Side-chain variation in a minibinder against a bacterial sorting domain

The binder covers a patch of β-strands and an adjoining loop on its target, a bacterial secretion system C-terminal sorting domain-containing protein. The strands present both hydrophobic and charged side chains, and the loop exposes a methionine and a leucine. All structures and binding outcomes here are computed predictions, not assay results.

The target sequence is MTVSKEVEKTDIPAVFAMDQNYPNPFNPSTNIRFSLPQASNVTLAVYDMLGRKVATLINGEQMNAAYHTVKFDASALASGMYIYRIEAGSFVSTKKMMLIK

The starting binder, 92 residues long, is SSPPEMAVNRAIEIIDDFDPENPEKESVEALDVMLVYFEGHPDPADNDDYDITIAELKALFALIEAGNFTEADKGEFRAKLLKLKAIVVAAQ

The predicted pose of the binder on its target:
Amino acid sequence: MTVSKEVEKTDIPAVFAMDQNYPNPFNPSTNIRFSLPQASNVTLAVYDMLGRKVATLINGEQMNAAYHTVKFDASALASGMYIYRIEAGSFVSTKKMMLIK
Amino acid sequence: SSPPEMAVNRAIEIIDDFDPENPEKESVEALDVMLVYFEGHPDPADNDDYDITIAELKALFALIEAGNFTEADKGEFRAKLLKLKAIVVAAQ
Repeated sequence: MTVSKEVEKTDIPAVFAMDQNYPNPFNPSTNIRFSLPQASNVTLAVYDMLGRKVATLINGEQMNAAYHTVKFDASALASGMYIYRIEAGSFVSTKKMMLIK
Repeated sequence: SSPPEMAVNRAIEIIDDFDPENPEKESVEALDVMLVYFEGHPDPADNDDYDITIAELKALFALIEAGNFTEADKGEFRAKLLKLKAIVVAAQ
């Protein structure tokens, strides 16, 4: 029996992506997972329905190629729809989430 | 005002201050966010006019992202927001 050594495949994502937050709906905390196939400058922020930024989770931080997870705590916010938006280089993704307290 | 009417009014304020030749990053972000909100909101008019208007706004927004947005496009964006507002108001 030969052992094939699966050497050195770092778990690097193949594509830029941002996942739907989990849990959703949430109360008062949720996780936002995103994937970077290459090192990128990342901004991740949360907005209300009026387009006003209510939180900045990552603010122009250089981040390595990897899967990343960020926890968002909405304890100070009212129930409702919020939007989270990532910029990672030229990659942009925007999704909605529902806070139900 | 209903939440969608409040959002449309805010988008109009943003577009009125928008300089097509020098787009402010925060204004572009806010418009992007608000289009996602509108798209996700249940259709208040129960017909195609709401979805069509959102699609038209998204097409105009793509011109902002491409650097091809003009003063004429700004006028069209505003006109579509007023149409969206009328749809939302009529449904209240």

The binder's second helix lies across the strands, while its first meets target loop residues Met49 and Leu50. Each design mutates the best binder so far, called the reference, and mutations are carried forward only when the design outranks it.

The first design changes valine 36 to serine in the second helix, where valine rests against target Ile83 and Thr94. Predicted binding drops. Serine hydrogen-bonds to target Thr94 and has a backbone hydrogen bond with target Lys96, but these apparently cannot replace the nonpolar packing.

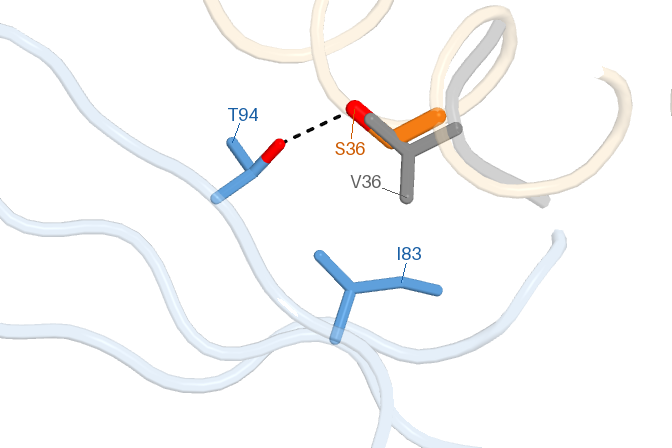
Valine 36 to serine beside target Ile83 and Thr94, with the old side chain gray, the new one orange and target residues blue. The close-ups each come from a single predicted structure, whose polar contacts are dashed; the text counts only contacts that most of the models share.

Glutamate 29 to aspartate is paired with glycine 40 to aspartate. The glutamate hydrogen-bonds to target Tyr47 and forms a salt bridge with target Arg85, while the loop glycine grazes target Met81 and Lys96. Modelled affinity is lower than the reference's. Asp40 gains a salt bridge to target Lys96, but the shorter Asp29 loses the tyrosine bond, which may outweigh it.

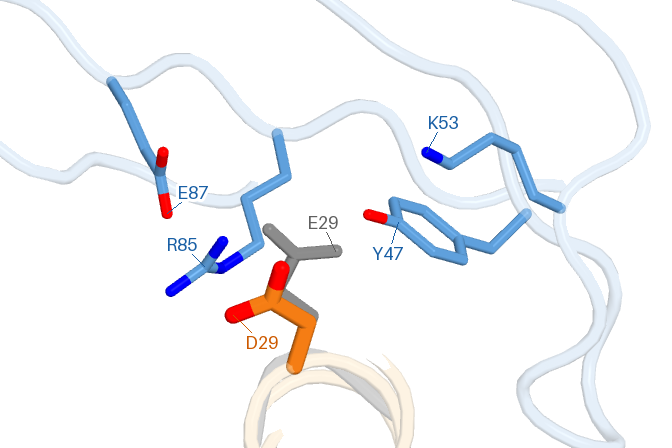
Glutamate 29 to aspartate, with target Tyr47, Arg85 and Glu87.

Alanine 30 to isoleucine and tyrosine 37 to leucine alter residues that touch target Gly51 and target Met49 and Met81, respectively. The pair seems to hurt predicted binding badly. Ile30 scarcely reaches the glycine, while Leu37 keeps both methionines and adds target Ile83. These contacts do not explain so large a loss.

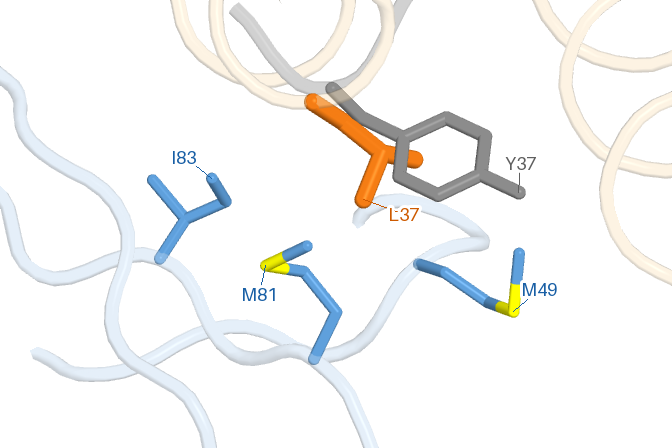
Tyrosine 37 to leucine, with target Met49, Met81 and Ile83.

Glutamate 29 to methionine removes a charged partner of target Arg85, and the accompanying valine 33 to tryptophan enlarges a residue seated on target Tyr47 and Ile83. This variant is expected to lose much affinity. No reliable bound arrangement emerges, so crowding by tryptophan is only a conjecture.

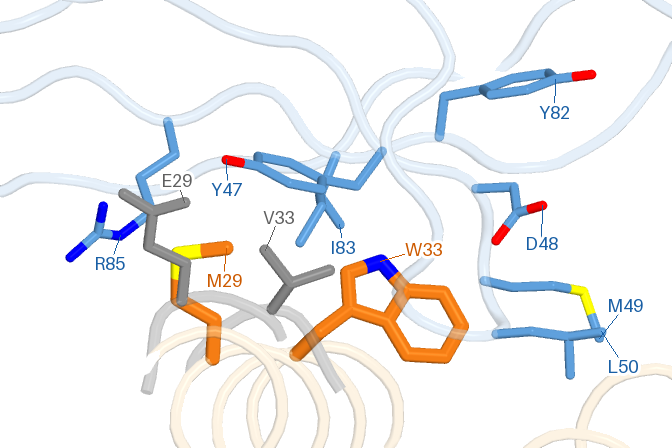
Valine 33 to tryptophan and glutamate 29 to methionine, with target Tyr47, Ile83 and Arg85.

Alanine 7 to serine comes with glutamate 29 to valine. The alanine, in the first helix, brushes target Met49 and Leu50; the glutamate engages target Tyr47 and Arg85 but lies near negatively charged target Glu87. Their effect is to boost predicted binding, and this design becomes the reference. Ser7 hydrogen-bonds to the backbone of target Met49, and Val29 lies against target Tyr47 and Arg85. The new bond, nonpolar packing and relief of charge repulsion could each contribute.

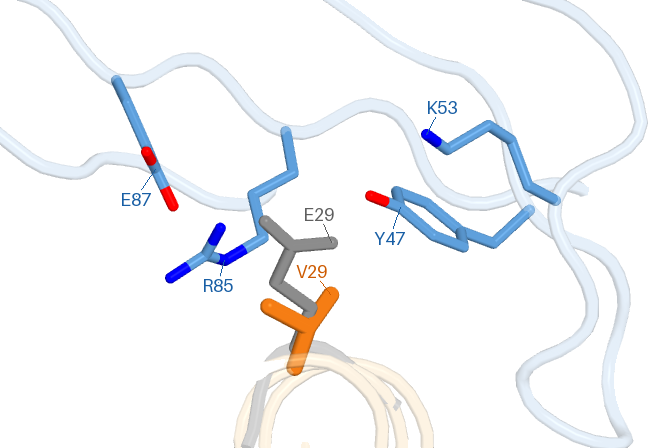
Glutamate 29 to valine, with target Tyr47, Arg85 and Glu87.

Methionine 34 to isoleucine is combined with phenylalanine 38 to leucine. The methionine covers target Leu50 and Gly51, whereas the phenylalanine has no persistent target contact. Binding rises in the model, and both mutations enter the reference. Ile34 retains only the leucine contact and Leu38 makes none, but binder Asp32 now presses on target Thr94, and Val33 on target Gly51. The helix may therefore sit more snugly.

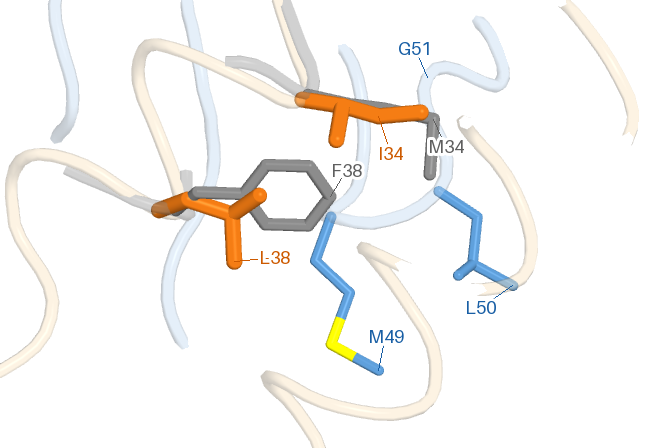
Methionine 34 to isoleucine and phenylalanine 38 to leucine, with target Met49, Leu50 and Gly51.

Proline 3 to alanine changes a first-helix residue that leans on target Met49. Computed affinity is similar to the reference's, and proline stays. Alanine makes the same contact, suggesting that the ring is dispensable.

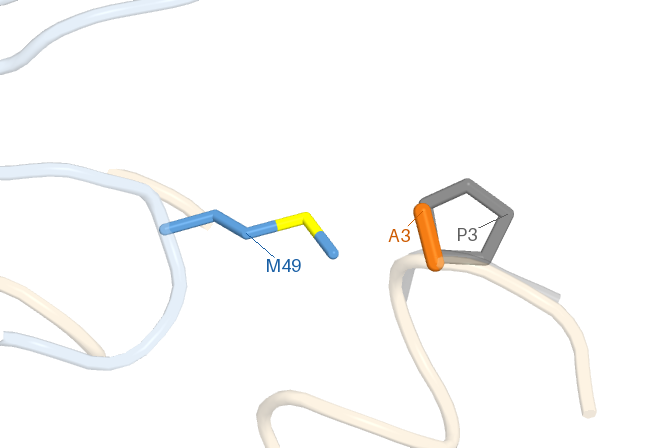
Proline 3 to alanine, with target Met49.

Tyrosine 37 to methionine accompanies glycine 40 to tryptophan. In the reference, the tyrosine spans target Met49, Met81 and Ile83, and the glycine skims target Lys96. The combination appears to harm predicted binding severely. Met37 keeps those partners and Trp40 reaches target Met81 and Lys96, yet binder Asp32 and Val36 both lose target Thr94. Added bulk or the missing aromatic ring may shift the helix.

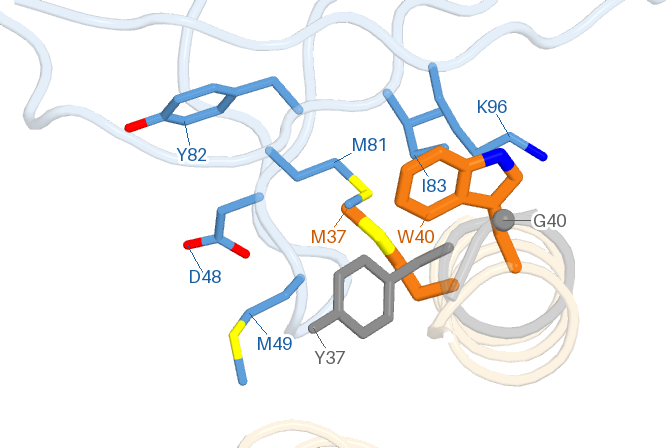
Tyrosine 37 to methionine and glycine 40 to tryptophan, with target Met49, Met81, Ile83 and Lys96.

Methionine 6 to valine and isoleucine 34 to serine replace partners of target Met49 and Leu50, respectively. The variant is predicted to lose a great deal of affinity. Val6 keeps its contact, but Ser34 has none, and binder Ser7 loses its hydrogen bond. A loosened hold on the hydrophobic target loop is a plausible cause.

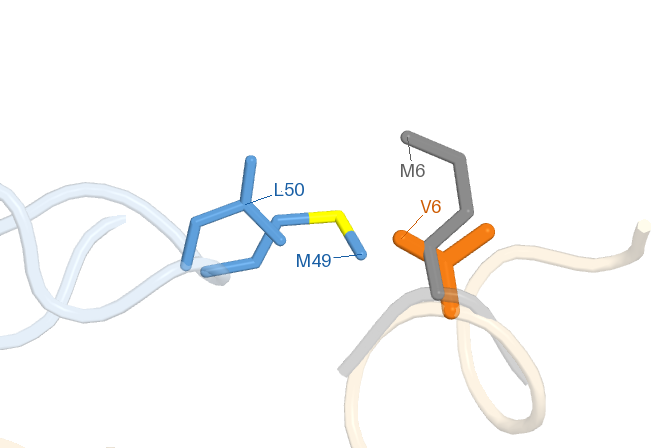
Methionine 6 to valine, with target Met49 and Leu50.

Valine 33 to leucine lengthens a side chain nestled among target Tyr47, Gly51 and Ile83. What this does is sharply reduce modelled binding. Leucine extends to target Arg85 and Thr94, and binder Asp32 loses its salt bridge and hydrogen bond to them. As the tryptophan design also suggests, there seems to be little spare room here.

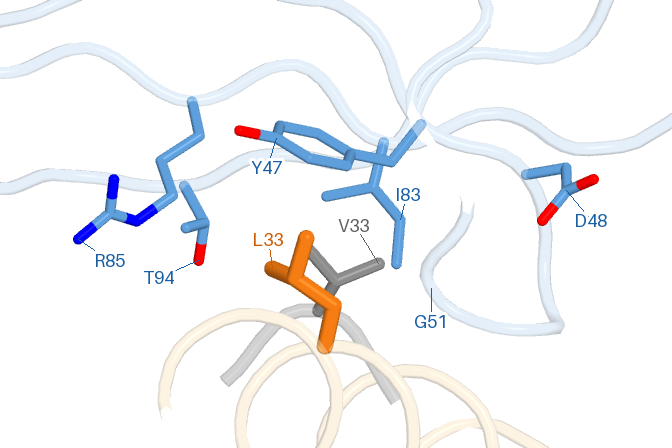
Valine 33 to leucine, with target Tyr47, Ile83, Arg85 and Thr94.

Valine 29 to alanine is joined by valine 36 to isoleucine. The former valine touches target Tyr47 and Arg85, the latter target Ile83, Thr94 and Lys95. Computed binding falls. Ala29 keeps its partners, but Ile36 moves toward target Lys96, and both it and binder Tyr37 lose target Ile83. Poorer coverage of that hydrophobic residue may be responsible.

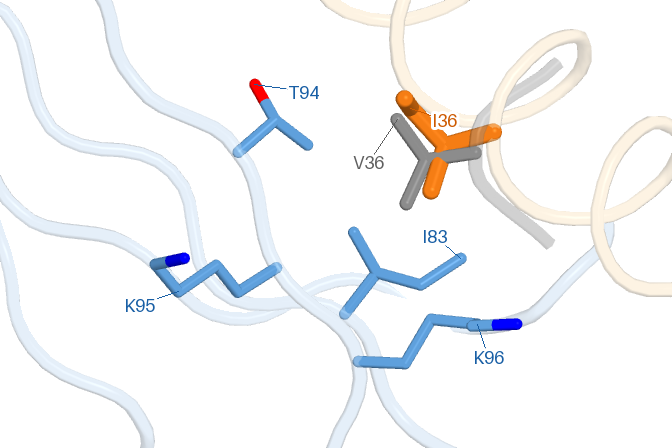
Valine 36 to isoleucine, with target Ile83, Thr94, Lys95 and Lys96.

Serine 7 to tryptophan is made together with glutamate 65 to leucine. The serine bonds to the backbone of target Met49; the glutamate, in the binder's third helix, has no stable target contact. Predicted affinity is far below the reference's. Trp7 rests on the methionine without that bond, Leu65 remains unengaged, and binder Asp32 and Val36 lose target Thr94. Although binder Tyr37 gains contacts, the large ring may displace the binder.

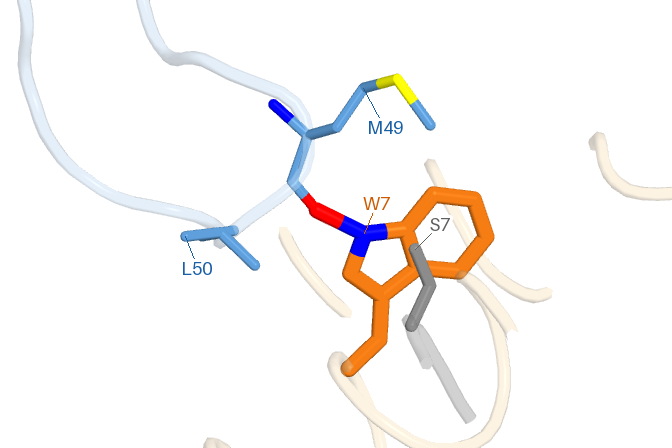
Serine 7 to tryptophan, with target Met49 and Leu50.

Aspartate 32 to serine is paired with valine 36 to isoleucine. The aspartate bonds to target Arg85 and Thr94, and the valine meets target Ile83, Thr94 and Lys95. The pair seems to weaken binding in the model. Ser32 makes no lasting contact, while Ile36 trades target Lys95 for Lys96. The lost salt bridge probably matters, though binder Tyr37 also leaves target Ile83, as in the other Ile36 design.

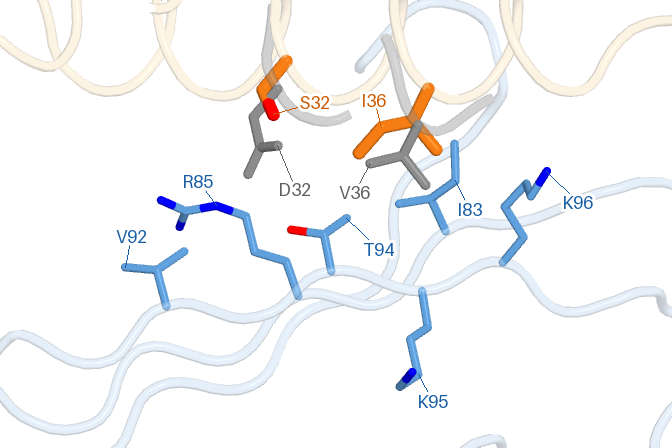
Valine 36 to isoleucine and aspartate 32 to serine, with target Ile83, Arg85 and Thr94.

Starting from the same contacts, another design changes aspartate 32 to asparagine and valine 36 to glutamate. It is expected to keep roughly the affinity of the reference, which stays in place. Asn32 hydrogen-bonds to target Arg85, while Glu36 preserves valine's packing and bonds to target Thr94. Together they may compensate for the aspartate.

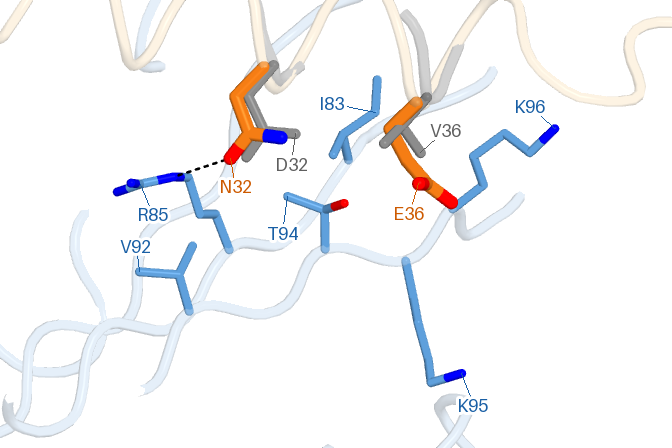
Valine 36 to glutamate and aspartate 32 to asparagine, with target Ile83, Arg85, Thr94 and Lys95.

Valine 29 to phenylalanine puts an aromatic ring where valine meets target Tyr47 and Arg85. The effect is a large reduction in predicted binding. The ring leaves the tyrosine and lies on target Arg85 and Glu87, apparently too big for valine's place.

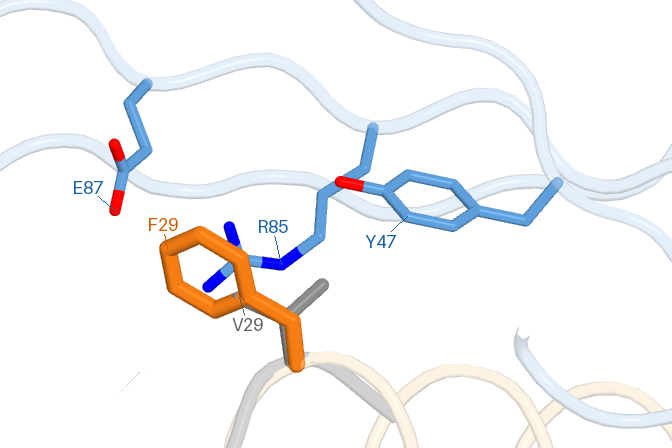
Valine 29 to phenylalanine, with target Tyr47, Arg85 and Glu87.

Valine 29 to tryptophan offers those same partners a ring that can donate a hydrogen bond. Modelled binding drops steeply. Tryptophan touches target Arg85 and bonds to target Glu87, but contact with target Tyr47 again disappears, and binder Val36 loses target Ile83. Excess bulk is again the likely cause.

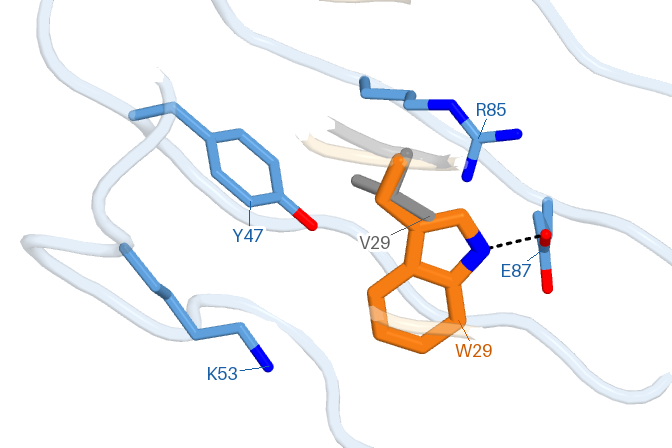
Valine 29 to tryptophan, with target Tyr47, Arg85 and Glu87.

Proline 44 to phenylalanine changes a binder loop residue with no sustained target contact. Predicted affinity is higher, and this design becomes the reference. Phe44 also stays off the target, but binder Val36, Tyr37 and Glu39 gain backbone hydrogen bonds with target Lys96, while Ala30 leaves target Gly51. Replacing the rigid proline may let the end of the second helix and its loop settle differently.

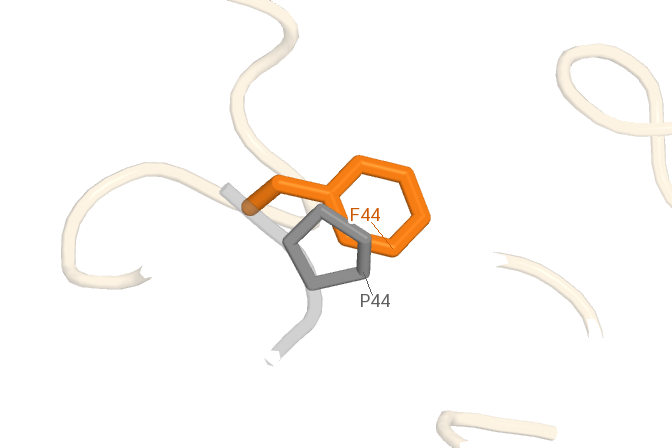
Proline 44 to phenylalanine, with no target residue near enough to be drawn.

This design is the best overall, with predicted binding far above that of the start. It carries alanine 7 to serine, glutamate 29 to valine, methionine 34 to isoleucine, phenylalanine 38 to leucine and proline 44 to phenylalanine.

Its sequence is SSPPEMSVNRAIEIIDDFDPENPEKESVVALDVILVYLEGHPDFADNDDYDITIAELKALFALIEAGNFTEADKGEFRAKLLKLKAIVVAAQ

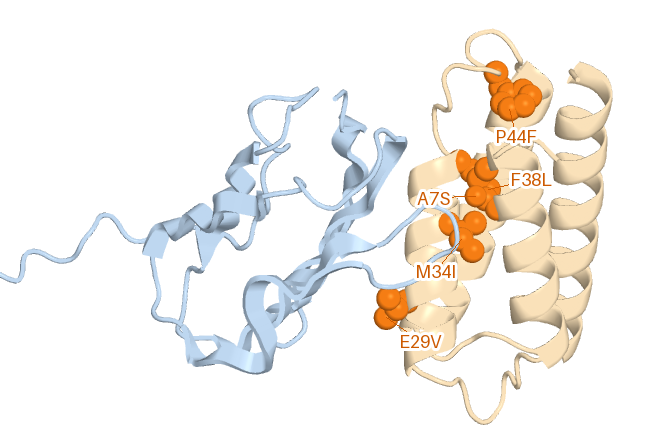
The final complex, with the target pale blue, the binder pale orange and side chains that differ from the start as orange spheres.

The predictions favor a second helix with compact hydrophobic side chains: Val29 against target Tyr47 and Arg85, Val33 against target Tyr47 and Ile83, Ile34 on target Leu50, and Val36 near target Thr94. On the evidence of paired mutations, they also favor aromatic Tyr37 across the target methionines, a small hydrogen-bonding residue at binder position 7, and a polar partner for target Arg85 at position 32, either aspartate or asparagine accompanied by Glu36. Away from the interface, phenylalanine is preferred to proline at position 44. The clearest things to avoid are aromatic rings at position 29, extra bulk at 33 and serine at 36, where new contacts do not make up for those predicted to be lost.